Interviewer: The starting design is an 84-residue minibinder against the bacterial hydrogenase maturation factor HypA.

The target is: MHELYIAQSIISSVKKSLPNNVTADQVTHVRVEAGQLDAVVDETLIFLFDAIKAESGLSAATLTVEIIPVRCRCKACAHEFTLDLPIFLCPQCGSGDVDLLQGRGIRLTGIKADVEED

The binder is: QRRRRRRRRRRIWIHFKPGGTVEVIFENENGNTAMIEYDLEDDYGEIVEADNFDDEEWEEFFRIFRKTFKDLLKKFKEEKEKEQ

Structure prediction before any mutation:
């Protein structure tokens, strides 16, 4: 999966999520969370979003990306921890039997728009 | 007063939370804000934070919110049906 496909998916999600009283050209900000495991370069994703947004009417929109760190829970000792590298080992007990609590997936988390009323 | 180059805009912020909850924040032309937290699954919501609005500001808020929420609820139901 590369950042262009992700940028296209974000634009699609924004358009599906807009109420009818907001047009795409009124959108000023789009906020997305990307899991650490998705290996998204946020600068690249923002650049590609900016390059393609006008074709969908989102010309005024600025994309913000938050990278969500991996968080795990050890099944052996219940310790919760984060990772710098994708090495799924409990730092407390050394077990490799861990649950992934967060750090995977791309999610649209927010839209900010100007609103005009008749 | 200066020329009308400054844009006093009404704004909404729509925050999509896990579990089908949506927070909608409305900012009126005076910079006053109100926030509604709504559960789209249960069709239930409440104002969780608001500045001190006068009557006209409240009337505008509920008018805009009703339109915005009606559309969001419709879109949520349509998306749920496609997953079936």
């Amino acid at each position: 999966m590369h950042e262009l496909y992700i940028a296209q998916s974000i634009i699609s999600s924004v358009k599906k999520s807009l109420p009818n009283n907001v047009t795409a050209d009124q959108v000023t900000h789009v906020r997305v969370e990307a899991g650490q495991l998705d290996a998204v370069v946020d600068e690249t994703l923002i650049f590609l979003f900016d390059a393609i947004k006008a074709e969908s009417g989102l010309s005024a929109a600025t994309l913000t990306v938050e990278i969500i760190p991996v968080r795990c829970r050890c099944k052996a000792c219940a310790h919760e921890f984060t990772l710098d590298l994708p090495i799924f080992l409990c730092p407390q007990c050394g077990s490799g039997d861990v649950d992934l609590l967060q750090g995977r997936g791309i999610r649209l988390t927010g839209i900010k728009a100007d609103v005009e009323e008749d | 007063q200066r020329r009308r180059r400054r844009r006093r805009r009404r704004r909404i912020w729509i925050h999509f939370k896990p579990g089908g909850t949506v927070e909608v924040i409305f900012e009126n032309e005076n910079g006053n804000t109100a926030m509604i937290e709504y559960d789209l699954e249960d069709d239930y919501g409440e104002i969780v934070e608001a500045d001190n609005f006068d009557d006209e500001e409240w009337e505008e808020f509920f008018r805009i919110f009703r339109k915005t929420f009606k559309d969001l609820l419709k879109k949520f139901k349509e998306e749920k049906e496609k997953e079936q």

How does it sit?

Designer: Its first strand pairs with a target strand: binder I12, I14 and F16 make backbone hydrogen bonds with target A113, I111 and T109. The arginine-rich loop before it meets the target's acidic tail, and its first helix lies against the target loop from L18 to N21. All structures and binding effects here are computed, and would take experiments to confirm.

Interviewer: Binder W13, in the first strand, rests on target K112, and helix residue K67 on target N21. Do W13M and K67W together weaken binding?

Designer: Yes, predicted binding is weaker than for the reference, meaning the best design so far. No reliable placement emerges, so contacts can't tell us which mutation is responsible.

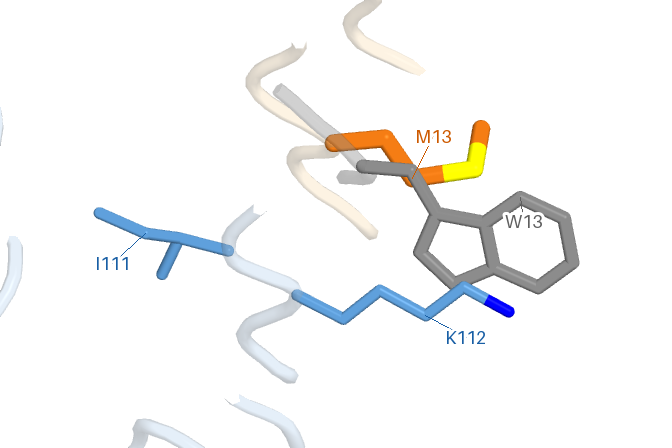
W13M beside target I111 and K112, with the old side chain gray, the new one orange and target residues blue. Here and below, any dashes link polar atoms that lie close in one sampled model; the text follows the consensus of the predictions, so the two can differ.

Interviewer: F26, in the binder's second strand, has no lasting target contact. Can the F26L variant out-bind the reference?

Designer: No, it is predicted to fall far short, with no dependable bound position. The ring may support the binder's own fold.

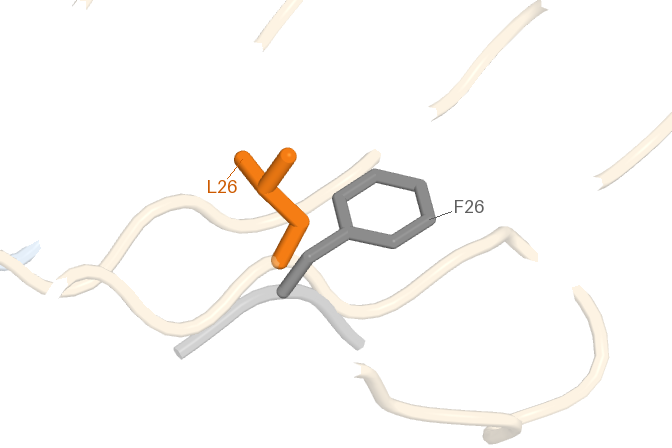
F26L, with no target residue near enough to draw.

Interviewer: Binder loop residue R10 bonds to target V115 through the backbone and touches E117. Binder I14 pairs with target I111 and touches P19. Say whether R10L with I14T raises binding.

Designer: It doesn't; predicted binding drops sharply, and the placement becomes uncertain. Threonine may cover P19 poorly, but either mutation could contribute.

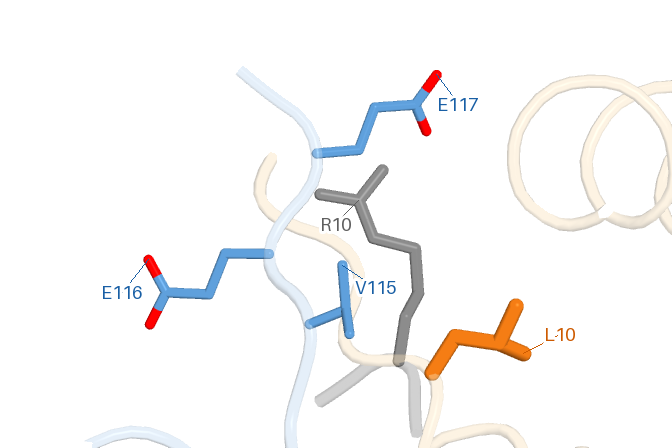
R10L beside target V115, E116 and E117.

Interviewer: R63, in the binder's helix, forms a salt bridge with target E117. Does R63F bind more tightly or more loosely?

Designer: More loosely, by prediction. Phenylalanine finds no steady partner, and binder D71 loses its bond to the backbone of target N20. Losing the charge pair probably matters.

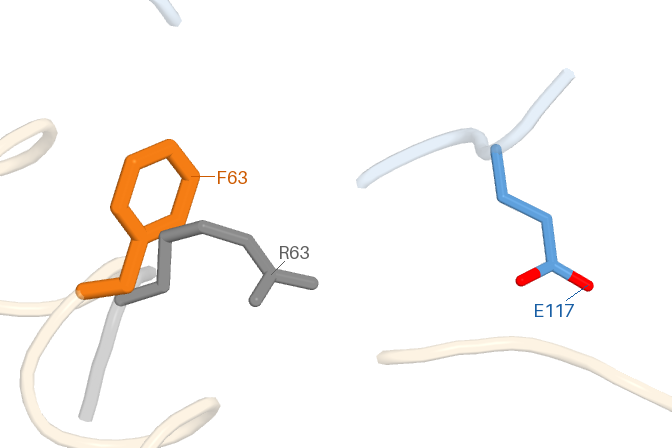
R63F with target E117.

Interviewer: Binder strand residue H15 grazes target T109 and G110. With H15E as the only difference, would binding stay the same?

Designer: Yes, it is expected to stay about the same. Glutamate gains a salt bridge with target R31, and binder W13 reaches target G110. The bridge may only repay the cost of shedding water. The mutation isn't kept.

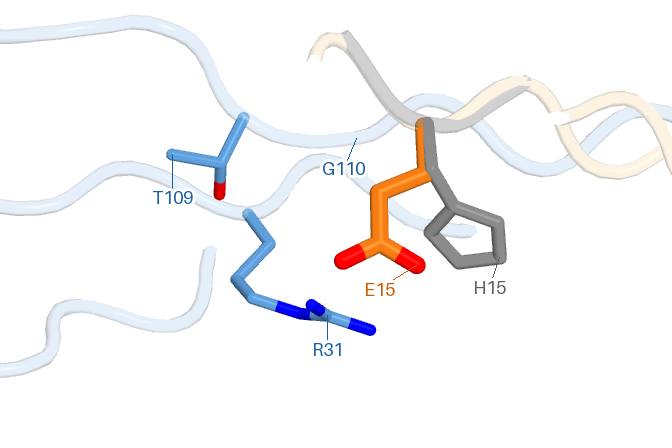
H15E beside target R31, T109 and G110.

Interviewer: Back to binder R10, against target V115 and E117. Does R10I weaken binding?

Designer: Not weaker, just about equivalent in the prediction. The backbone bond survives and the E117 contact goes. Binder R7 gains a salt bridge with target E116, and R8 a backbone bond with E117, which may compensate. The reference stands.

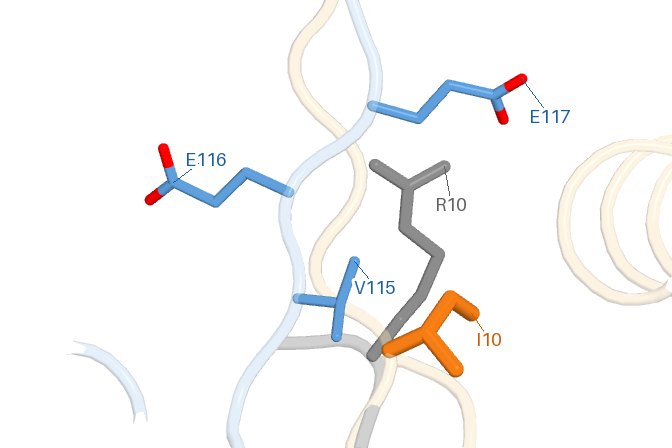
R10I beside target V115, E116 and E117.

Interviewer: Can R10D, replacing the same arginine, out-bind the reference?

Designer: No, its computed binding falls short. Only the backbone bond to V115 remains, and a negative side chain probably suits the acidic tail poorly.

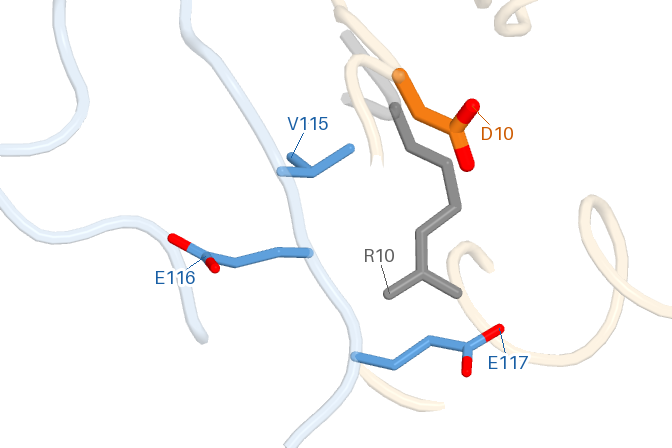
R10D beside target V115, E116 and E117.

Interviewer: Binder strand residue R11 forms a salt bridge with target D114 and lies against the positive K112. Say whether R11S raises binding.

Designer: It does, in the prediction. Serine still touches K112, binder R9 takes over the bridge to D114, and W13 reaches target G110. Removing repulsion while D114 keeps a partner likely explains it. This variant becomes the reference.

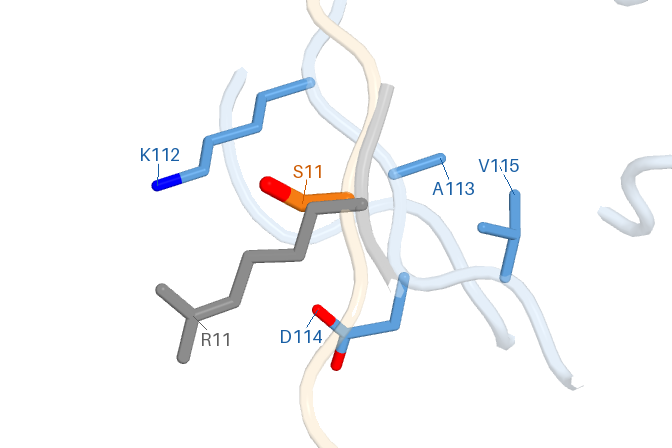
R11S beside target K112, A113, D114 and V115.

Interviewer: Binder R10 still meets target V115 and E117. Does R10L alone bind more tightly or more loosely than this reference?

Designer: More loosely, as modelled. Leucine keeps the backbone bond but loses E117. Unlike isoleucine, it comes with no new contacts from neighbouring arginines, which may explain the difference.

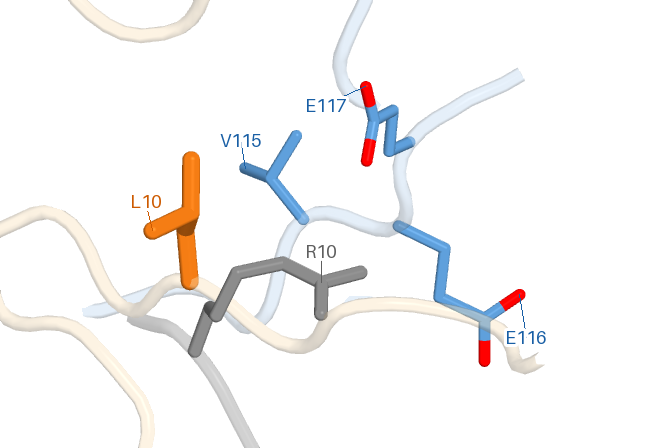
R10L with target V115, E116 and E117.

Interviewer: Binder loop residue R8 has no regular target partner. If R8Q were the only difference, would binding stay the same?

Designer: Yes, predicted binding is about level. Glutamine finds no partner either, though binder F16 picks up target G110. This side chain seems to matter little, and the reference is unchanged.

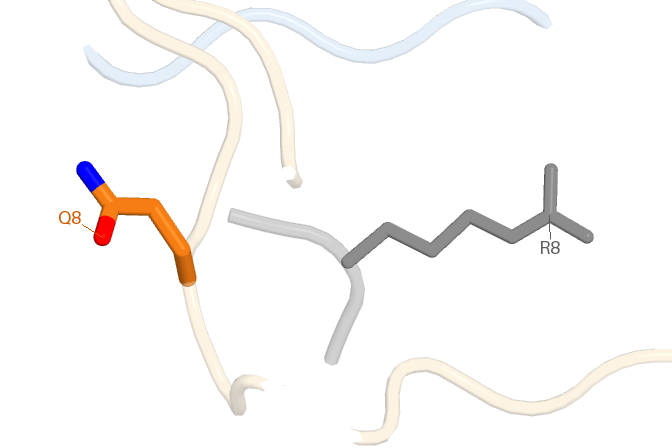
R8Q, with the old binder laid onto the new pose and no target residue near enough to draw.

Interviewer: F61, in the binder's helix, also lacks a steady target contact. Does F61R weaken binding?

Designer: Yes, it is predicted to be far weaker. Arginine doesn't engage the target either. Binder L72 gains target S17, but the bridges from binder R9 to D114 and R63 to E117 vanish. A charge in the binder's core may be shifting the helix.

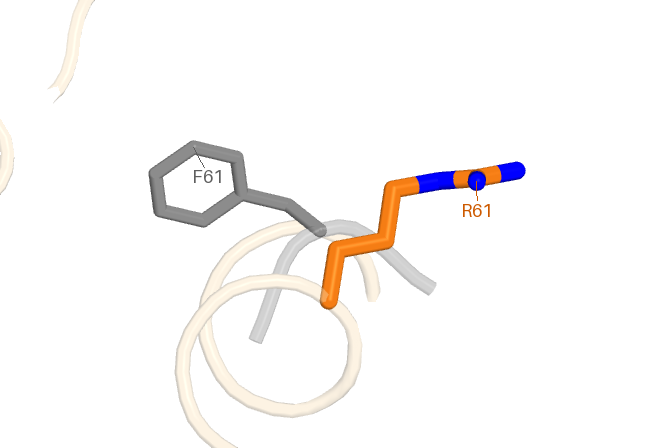
F61R, with the old binder overlaid on the new pose and no target residue in drawing range.

Interviewer: Binder R10 meets target V115 and E117, and K67 rests on target N21. Can R10L with K67R out-bind the reference?

Designer: No, the prediction has it falling short. Leucine again loses E117, and R67 only brushes N21. Binder S11 gains a hydrogen bond to target D114, but F16 loses its bond to target R107, and D71 its packing against N20. R10L alone already lowers predicted binding, so K67R's share is unclear.

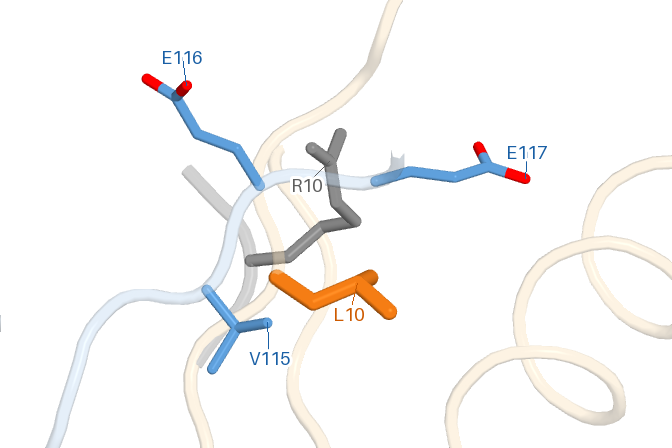
R10L near target V115, E116 and E117.

Interviewer: In the binder's helix, I64 skims target N21 and V115, while D71 touches P19 and hydrogen-bonds to N20. Does I64F with D71S bind more tightly or more loosely?

Designer: More tightly, by prediction, and both are carried forward. F64 settles against V115. S71 keeps the packing and the bond to N20's backbone, losing the one to its side chain. Binder F16 gains target G110, and K75 gains P19. Better hydrophobic cover of V115 is a plausible reason, but neither mutation can be credited alone.

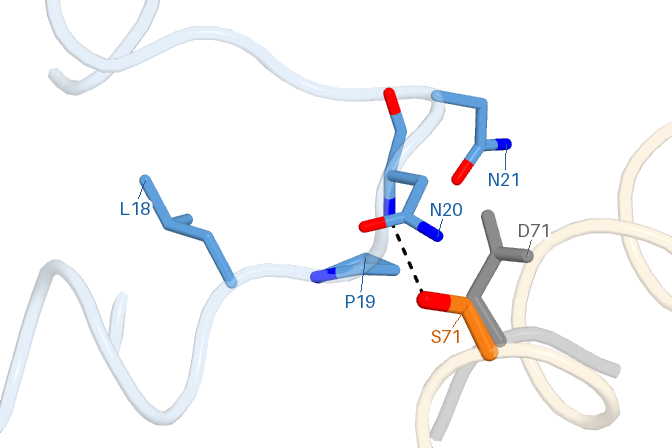
D71S beside target L18, P19, N20 and N21.

Interviewer: Binder R10 now also forms a salt bridge with target E117. Binder F16 nestles against target S17 and L108 through I111, with backbone bonds to R107 and T109. If R10F and F16Q were the only differences, would binding stay the same?

Designer: No, it is predicted to fall steeply. F10 keeps the V115 bond and touches E117 without a bridge. Q16 loses both backbone bonds and only grazes S17, L108 and T109. Losing the ring probably loosens that end of the strand, though R10F may contribute too.

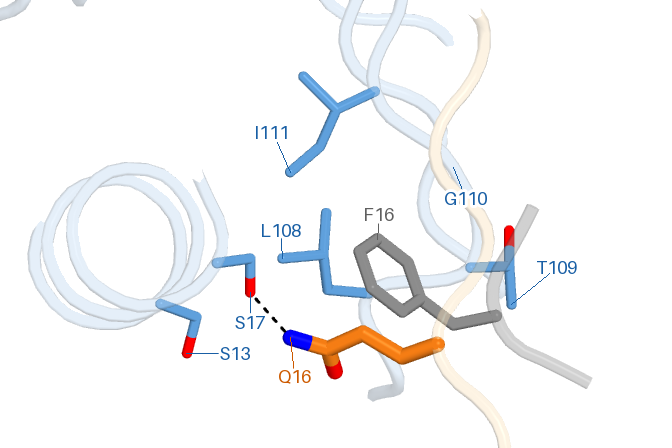
F16Q among target S13, S17, L108, T109, G110 and I111.

Interviewer: Binder F61 still has no steady target contact. Does F61R weaken this newer reference?

Designer: Yes, modelled binding is again far weaker. R61 finds no partner, binder R7 gains packing on target E116, and K75 loses P19. Such small shifts don't explain the drop, which again suggests a disturbed fold.

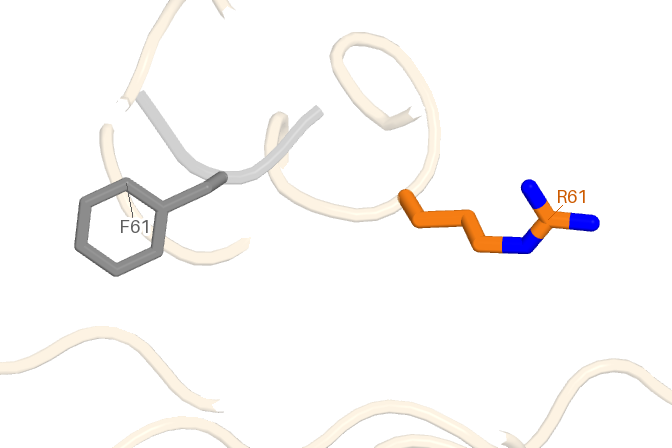
F61R, with the old binder superimposed on the new pose and no target residue close enough to show.

Interviewer: Binder H15 lightly touches target T109 and G110. Can H15Y out-bind the reference?

Designer: No, the predictions roughly tie, and histidine stays. Tyrosine only brushes those two and target R31, while binder F16 loses packing on T109 and G110. Position 15 seems to add little through its side chain.

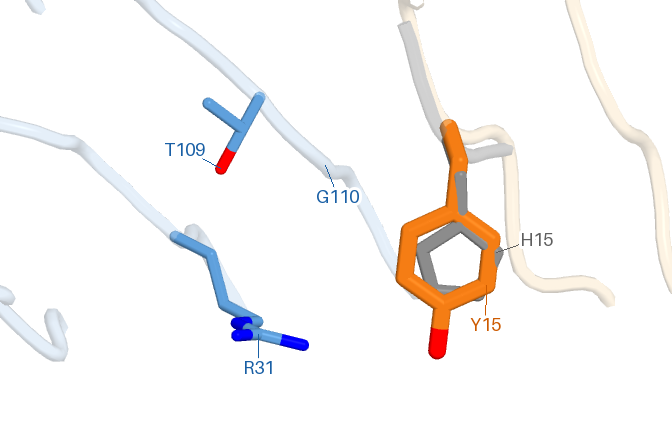
H15Y beside target R31, T109 and G110.

Interviewer: Binder strand residue I12 pairs its backbone with target A113. Say whether I12V raises binding.

Designer: It does, as computed, and this variant becomes the reference. Valine keeps the pairing and fits against target V115, although binder K75 loses P19. The shorter side chain still favors a strand and may fit the space better.

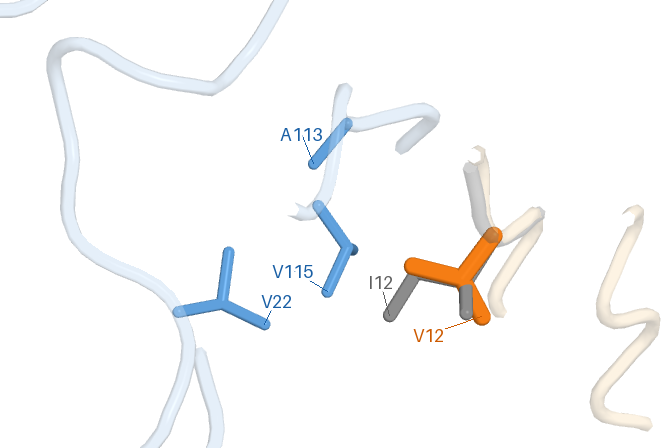
I12V beside target V22, A113 and V115.

Interviewer: In the binder's helix, E60 sits near the like-charged target E117, and T68 touches target P19 and hydrogen-bonds to N21. Does E60R with T68I bind more tightly or more loosely?

Designer: More loosely, in the prediction. R60 finds no partner, I68 keeps P19 but loses the N21 bond, and binder R10 loses its packing on E117. The missing hydrogen bond may outweigh any relief of repulsion, but the two effects aren't separated.

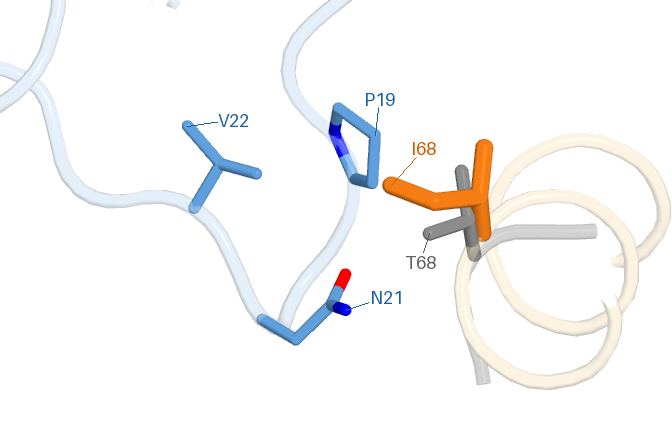
T68I beside target P19, N21 and V22.

Interviewer: Which design is best overall?

Designer: The one carrying R11S, I12V, I64F and D71S. It is predicted to bind far better than the start, with a confidently modelled interface.

Its sequence is: QRRRRRRRRRSVWIHFKPGGTVEVIFENENGNTAMIEYDLEDDYGEIVEADNFDDEEWEEFFRFFRKTFKSLLKKFKEEKEKEQ

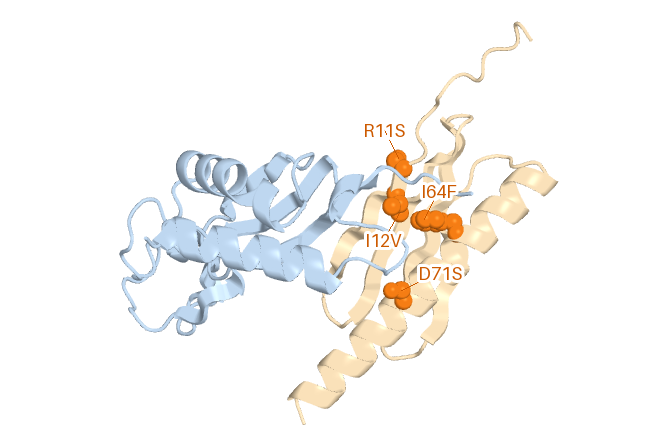
The final complex, with the target pale blue, the binder pale orange and side chains that differ from the start as orange spheres.

Interviewer: What does this target want from a binder?

Designer: The predictions favor a strand paired along target T109 to A113, with hydrophobic side chains on alternate binder positions: a compact valine at 12, isoleucine at 14 and phenylalanine at 16, though the last two are only ever changed alongside another mutation. They favor a small neutral residue at 11, beside target K112, and arginines at 9, 10 and 63 facing target D114 to E117.

On the helix, they favor an aromatic at 64 against target V115 together with serine at 71 by N20, and probably a hydrogen-bonding threonine at 68 for N21. They argue against aspartate or leucine at 10, and against disturbing binder F26 and F61, which seem to support the interface without steadily touching the target.